# Mutating a nanobody against a DUF4404 protein

The target is a DUF4404 domain-containing protein from Chlorobiaceae.

Target sequence: MEKQRLRELLKQLHQELEQTNTVDESTGEVLADLKEDINRLVQEETTIEDEQEGLTERLNDAVGHFEEDHPKLSMVMQHVLDSLARMGF

Starting nanobody, numbered sequentially along the chain: DVQLVESGGGLVQAGGSLRLSCAASGFTVSDYFMYWGRQAPGKGREWVSFITSVAGHTAYASSVKGRFTISRDNAKNTLYLQMNNLKPEDTALYYCAKVSLDPLGGFEFSWGQGTQVTVSS

Computed backbone of the complex, before any changes:
């Protein structure tokens, strides 16, 4: 159940990342990196178990870039982090 | 039944403070992301703040960051919004919400009726 919920959240995060635009160069670089990482997970080119530590670190770092101007995206990121925490990561 | 009842609004002078409450029933506030939004007359709905469920992390819109503080009291099953250094542009109907995940991955918001905050210059 938690793995399935996390997969659904990652698909939603991917969708939100694809819809997100920014004019700030620093935020754009964070956005591009996240898009690439999340896409690999959604395409099942890697596993949650292999990526969870890096994903947690990258998401925690990224939330601050999107929090004020992209609240929906920030909320999806926070739900992914919450789901990882429930799984013990 | 999910029910959210906001209170604590009123008329306040610019620079003043108010504390809003959102009493919840039908669910446990710490199990969900909880959210404050506002709507000024003739404007669209604007997010204000949310608090996460597990870690209790808080997030704020840029227009209120540093002035507003979201919190919860799990024993009272109540969400709060402390509003300091209020400005006329903060005048709005303030409402809280419980955020649920749709099985298809979207968000579903359960809203309260709101409490009016009016800041005079």
């Amino acid at each position: 159940m938690e793995k399935q919920r996390l997969r659904e959240l990652l698909k939603q995060l991917h969708q939100e990342l694809e819809q997100t635009n920014t004019v700030d160069e620093s935020t754009g670089e964070v956005l591009a990196d996240l898009k690439e990482d999340i896409n690999r997970l959604v395409q099942e080119e890697t596993t949650i178990e292999d990526e969870q530590e890096g994903l947690t670190e990258r998401l925690n770092d990224a939330v601050g870039h999107f929090e004020e101007d992209h609240p929906k995206l920030s909320m999806v990121m926070q739900h992914v982090l919450d789901s990882l925490a429930r799984m013990g990561f | 039944d999910v029910q959210l009842v906001e209170s604590g609004g009123g008329l306040v002078q610019a620079g003043g403070s108010l504390r809003l409450s959102c009493a919840a029933s039908g669910f446990t506030v710490s199990d969900y992301f909880m959210y404050w939004g506002r709507q000024a007359p003739g404007k669209g709905r604007e997010w204000v703040s949310f608090i996460t469920s597990v870690a209790g992390h808080t997030a704020y819109a840029s227009s209120v960051k540093g002035r507003f503080t979201i919190s919860r009291d799990n024993a009272k099953n109540t969400l709060y919004l402390q509003m300091n250094n209020l400005k006329p542009e903060d005048t709005a109907l303030y409402y809280c919400a419980k955020v649920s995940l749709d099985p298809l991955g979207g968000f579903e918001f359960s809203w309260g009726q709101g409490t009016q905050v009016t800041v005079s210059s």

All structures and binding effects described here are computed rather than measured.

## 1. S53A/H57N

In the binder's CDR2, Ser53 hydrogen-bonds to target Asp82 and Arg86, while His57 grazes target Gln78. The double mutation S53A/H57N is favored by the calculation and becomes the working design. Ala53 and Asn57 make only marginal contacts, and binder Leu101 now reaches target Arg5. The serine's hydrogen bonds appear dispensable, though neither mutation can be credited alone.

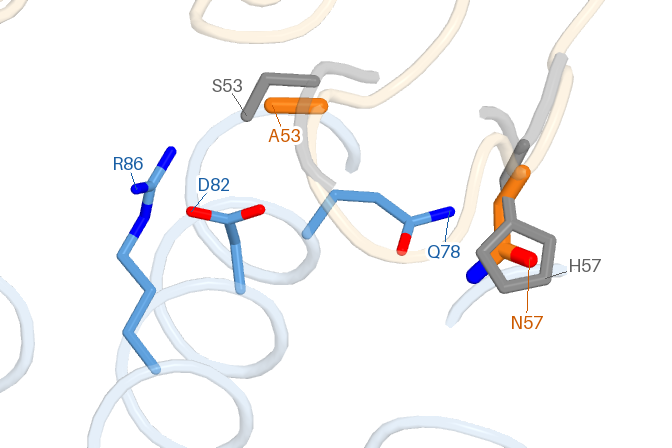
S53A/H57N beside target Gln78, Asp82 and Arg86, with old side chains gray, new ones orange and target residues blue. Here and below, any dashes link polar atoms that lie close in one sampled model; only those that persist from model to model count as bonds in the text.

## 2. T58H

T58H replaces a CDR2 threonine that lightly touches target Glu67. Predicted affinity is essentially unchanged, so Thr58 stays. Histidine remains just as peripheral, although binder Asn57 gains a hydrogen bond to target Gln78.

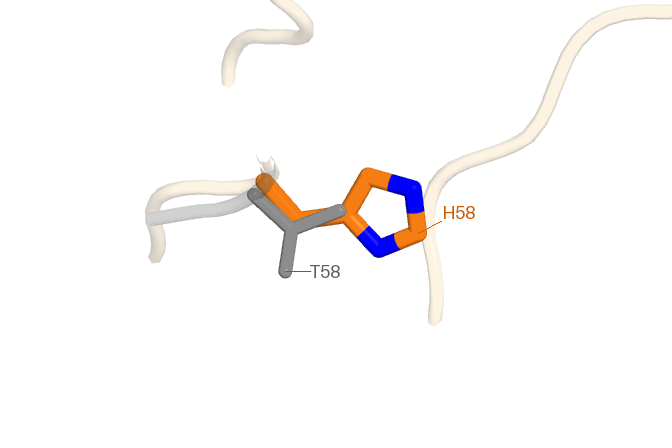
T58H, with no target residue near enough to draw.

## 3. F50E

Phe50 in CDR2 rests against target Met75 and Gln78, and F50E exchanges its ring for a carboxylate. The result is a large predicted loss. The candidate cannot be placed reliably on the target, plausibly because a charged group is a poor cover for methionine.

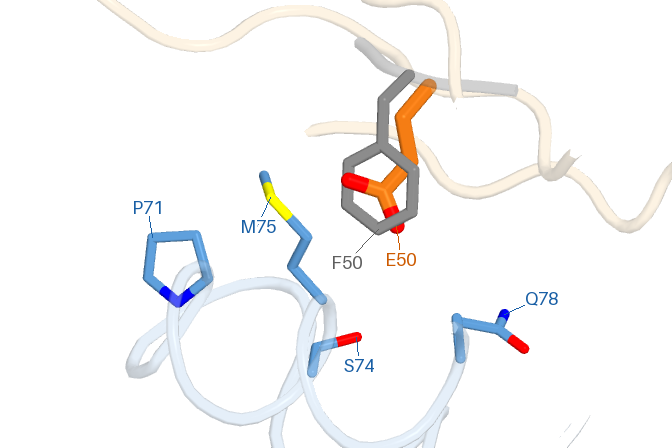
F50E with target Pro71, Ser74, Met75 and Gln78.

## 4. T52D/F109R

T52D/F109R puts charges at binder Thr52, which contacts target Gln78, and binder Phe109, which here contacts target Met75. The calculation strongly disfavors the pair. No dependable binding geometry emerges. Burying either charge could be costly, but their effects cannot be separated.

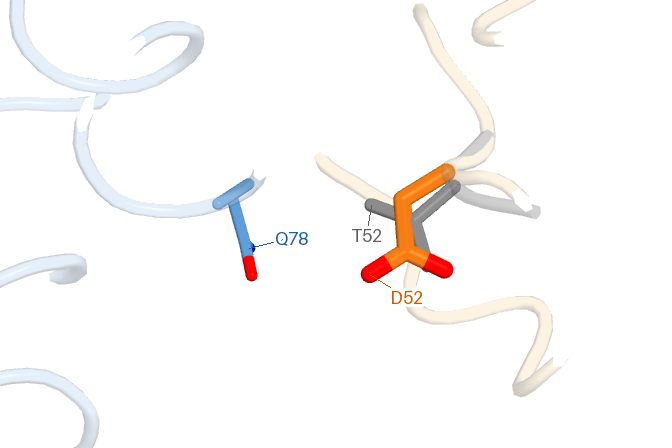
T52D near target Gln78, with the candidate overlaid on the earlier design's pose.

## 5. F33S

Phe33 in CDR1 spans target Met75, Gln78, His79 and Asp82. With F33S, predicted affinity decreases sharply. The modelled placement becomes uncertain, and serine is probably too small and polar to cover this stretch of helix.

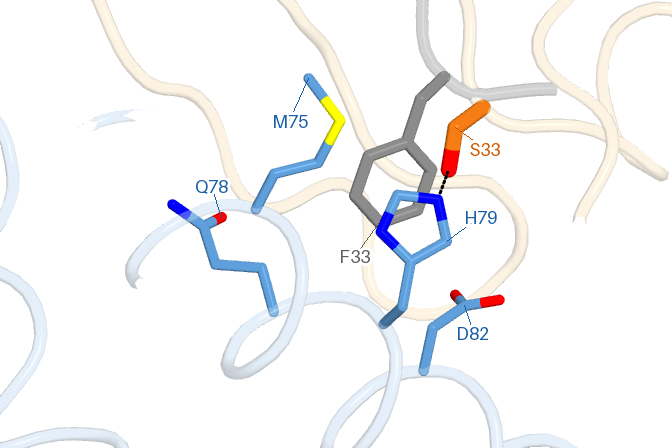
F33S with target Met75, Gln78, His79 and Asp82.

## 6. A55L

A55L enlarges a CDR2 alanine that has no stable contact with the target. This candidate comes out ahead in the prediction and becomes the working design. Leu55 lies against target Leu81 and Ala85, and its backbone hydrogen-bonds to target Asp82. Binder Ala53 and Asn57 gain hydrogen bonds to target Asp82 and Gln78, respectively, while binder Leu101 leaves target Arg5. The likely benefit is that leucine buries a nonpolar patch beyond alanine's reach.

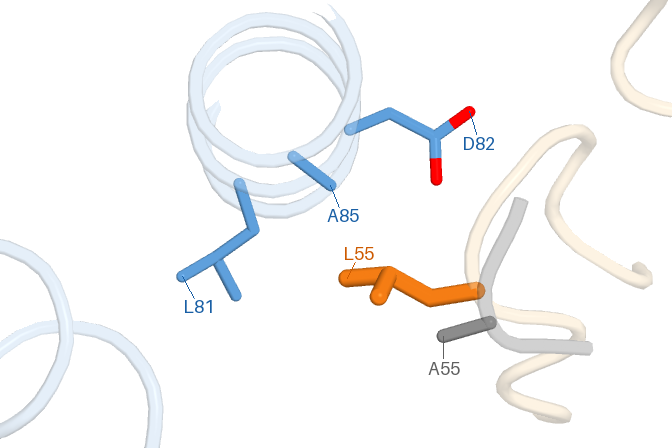
A55L with target Leu81, Asp82 and Ala85.

## 7. A53H

Binder Ala53 now hydrogen-bonds through its backbone to target Asp82. A53H is computed to be highly unfavorable. Histidine keeps that bond and adds one to target Arg86, so its contacts do not explain the loss. The larger ring may strain the loop or be costly to strip of water.

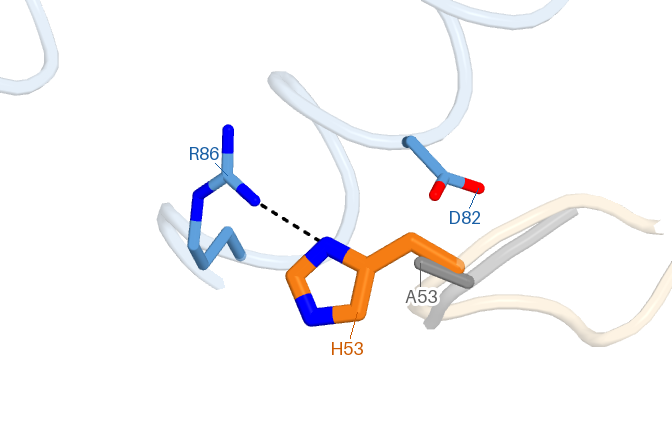
A53H with target Asp82 and Arg86.

## 8. D102G

D102G removes a CDR3 side chain with no lasting target contact. The prediction is about level, and Asp102 is retained. Gly102 is also unengaged. Binder Val54, Leu101 and Gly106 pick up contacts while Ala53 loses its backbone bond, with no evident net benefit.

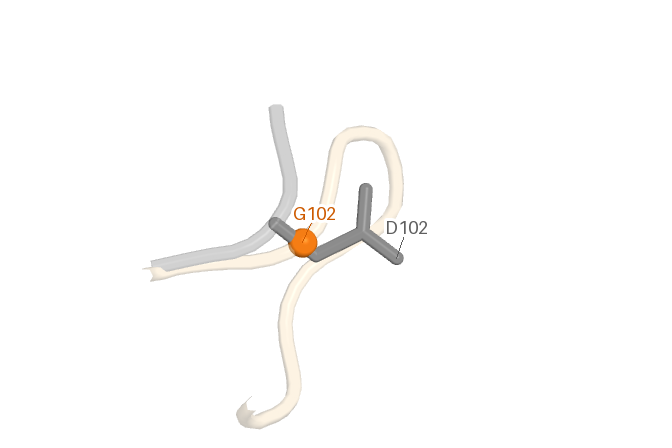
D102G, with no target residue in drawing range.

## 9. F109Y

Phe109 in CDR3 has no persistent target contact in the current working design, and F109Y adds a hydroxyl to it. The calculation shows no clear preference, so phenylalanine stays. Tyrosine only brushes target Met75, suggesting that the hydroxyl has room but little to do.

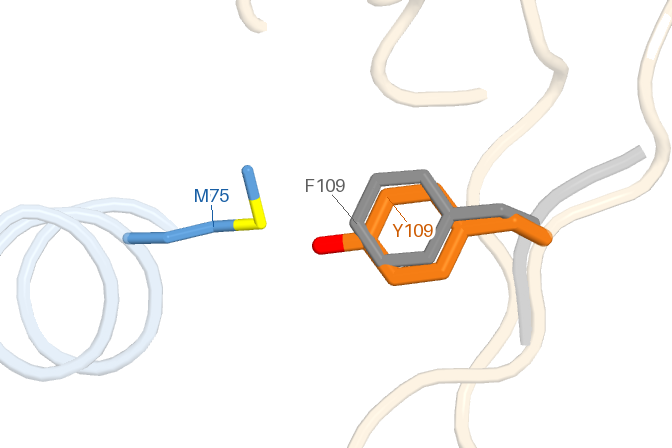
F109Y near target Met75.

## 10. F109E

F109E places an acid at the same unengaged position. Predicted affinity decreases. Glu109 finds no stable partner, and binder Tyr35, Trp47 and Leu101 lose contacts with target Met75, Glu67 and His79, respectively. Since tyrosine is tolerated, an aromatic ring here may support the residues that form the binding surface.

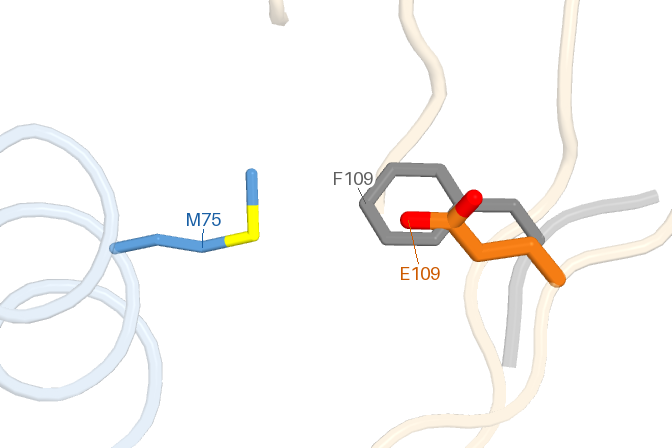
F109E near target Met75.

## 11. V29I

V29I slightly enlarges a CDR1 valine that makes no consistent target contact. The computed effect is neutral, and the mutation is not kept. Isoleucine likewise stays out of the interface.

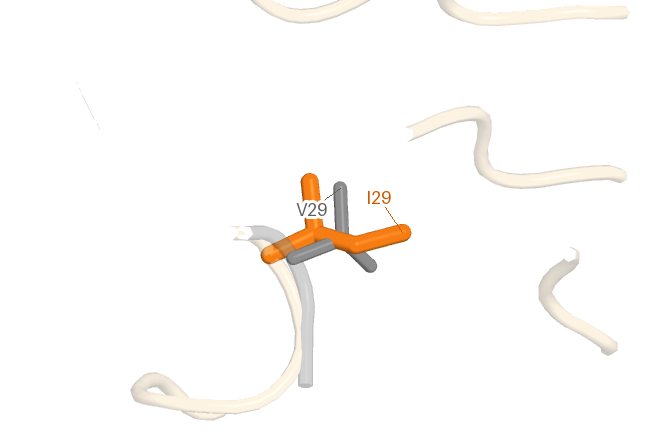
V29I, with no target residue close enough to show.

## 12. F50M/F107D

F50M/F107D replaces two binder rings: Phe50, on target Met75 and Gln78, and Phe107 in CDR3, on target Met75, Val76 and His79. The candidate comes out far behind in the prediction. Met50 holds only target Met75, Asp107 disengages, and binder Trp47 loses target Glu67 and Pro71. Reduced nonpolar packing is a likely cause, though each mutation's share is unknown.

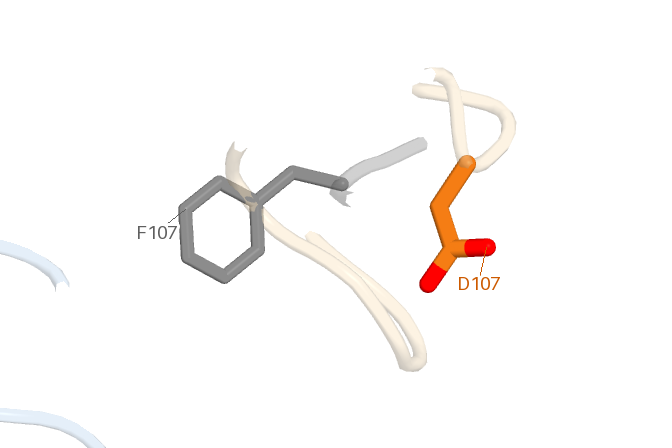
F107D, with the old binder overlaid on the new pose and no target residue near enough to draw.

## 13. V29F

V29F introduces a ring in place of binder Val29, which lacks a steady target partner. The mutation brings a predicted gain and joins the working design. Phe29 has no steady partner either, so direct contacts offer no explanation. The ring might settle CDR1 in a way that the smaller valine and isoleucine cannot.

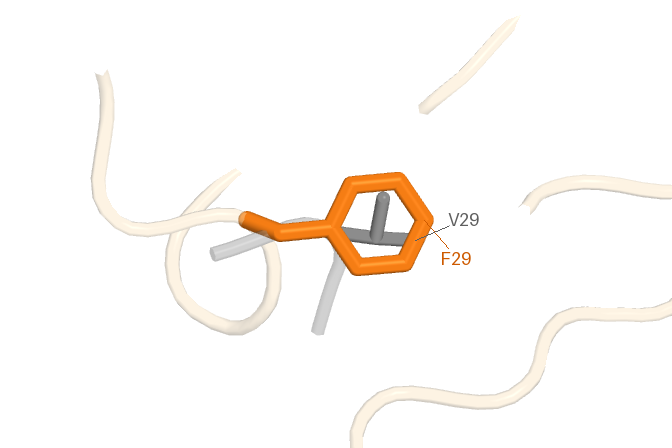
V29F, with no target residue in drawing range.

## 14. G105R

Gly105 in CDR3 skims target Gln12, and G105R gives it a long, charged side chain. Predicted affinity hardly moves, so glycine remains. Arg105 forms no lasting contact. New packing by binder Leu101 and Pro103 may offset the contact lost between binder Phe107 and target His79.

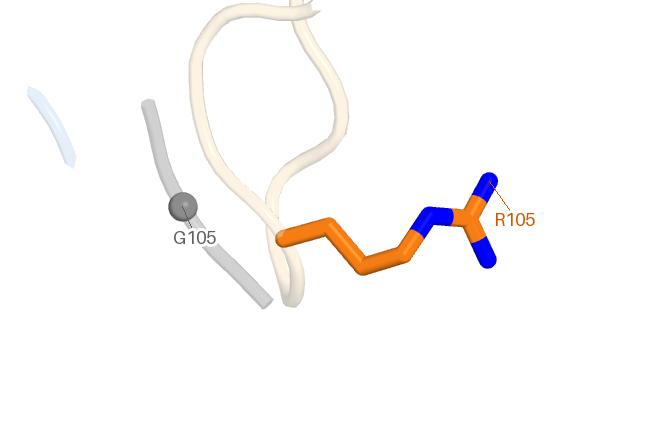
G105R, with the old binder overlaid on the new pose and no target residue close enough to show.

## 15. F33L/F50L

Binder Phe33 and Phe50 both cover target Met75 and Gln78, with Phe33 extending to target His79 and Asp82. F33L/F50L is strongly disfavored by the calculation. Leu33 retains only target His79, and Leu50 scarcely reaches target Met75. Hydrophobicity alone seems insufficient: at least one position probably needs the ring's size or flat shape.

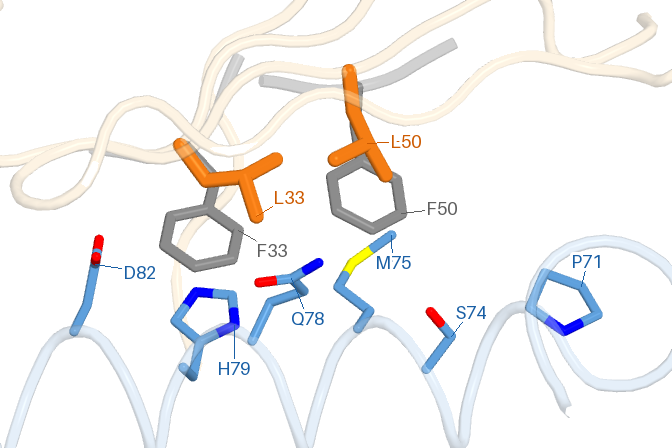
F33L/F50L with target Pro71, Ser74, Met75, Gln78, His79 and Asp82.

## 16. F50E

F50E recurs in a working design that now carries Leu55 and Phe29, again removing the ring from target Met75 and Gln78. The predicted loss is large. Glu50 barely meets target Met75, binder Trp47 loses its packing, and binder Lys65 loses a salt bridge to target Glu67. The intervening gains apparently cannot compensate for a charge at this nonpolar site.

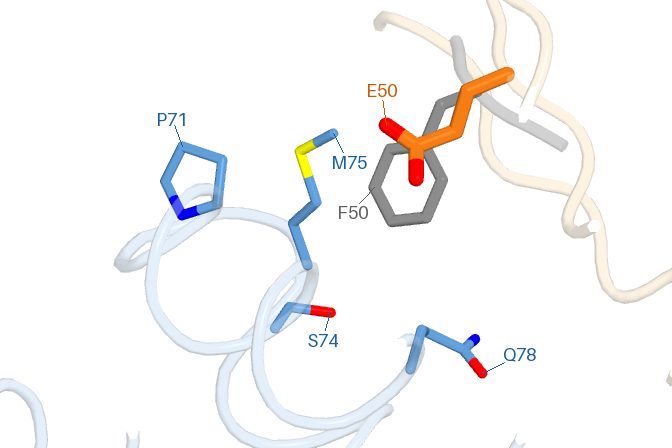
F50E beside target Pro71, Ser74, Met75 and Gln78.

## 17. F33N

F33N substitutes an amide for the binder ring lying across target Met75, Gln78, His79 and Asp82. It is computed to be very unfavorable. Asn33 touches and hydrogen-bonds to target His79 but gives up the other partners. As with serine, the likely problem is lost coverage, which a new salt bridge from binder Asp31 to target Arg86 does not repay.

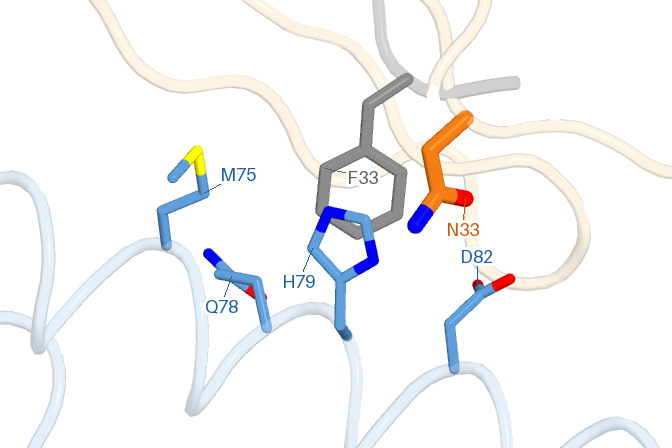
F33N with target Met75, Gln78, His79 and Asp82.

## 18. F107I

Binder Phe107 sits against target Met75, Val76 and His79, and F107I makes it aliphatic. The candidate roughly ties with the working design in the prediction and is not adopted. Ile107 keeps target Met75 and shifts onto target Lys72, suggesting that this site accepts more than one nonpolar shape.

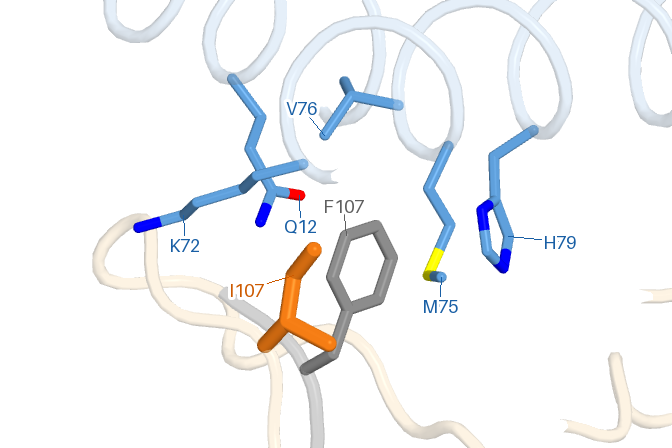
F107I with target Gln12, Lys72, Met75, Val76 and His79.

## The final design and what the target prefers

The best design carries V29F/S53A/A55L/H57N and comes out far ahead of the start in the prediction, with a confidently modelled interface.

Final sequence: DVQLVESGGGLVQAGGSLRLSCAASGFTFSDYFMYWGRQAPGKGREWVSFITAVLGNTAYASSVKGRFTISRDNAKNTLYLQMNNLKPEDTALYYCAKVSLDPLGGFEFSWGQGTQVTVSS

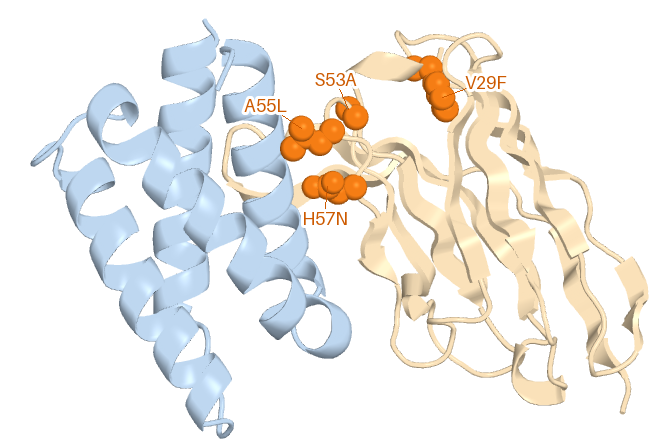
The final complex, with the target pale blue, the binder pale orange and side chains that differ from the start as orange spheres.

The predictions favor a binder that covers the helical surface around target Met75, Gln78 and His79 with large nonpolar side chains. Phenylalanine is preferred at binder positions 33 and 50, while 107 accepts phenylalanine or isoleucine. Leucine at 55 extends this cover to target Leu81 and Ala85, beside CDR2 backbone hydrogen bonds to target Asp82. At the other end, framework Trp47 contacts target Glu67 and Pro71, and framework Lys65 pairs with target Glu67 and Glu68, although neither framework residue is tested by mutation.

In supporting binder positions, the calculation favors Ala53 together with Asn57, phenylalanine at 29, and an aromatic residue at 109. It disfavors small polar residues at 33, leucines at both 33 and 50, glutamate at 50 or 109, and histidine at 53. In these candidates, added hydrogen bonds and salt bridges are not predicted to make up for losing the central aromatic packing.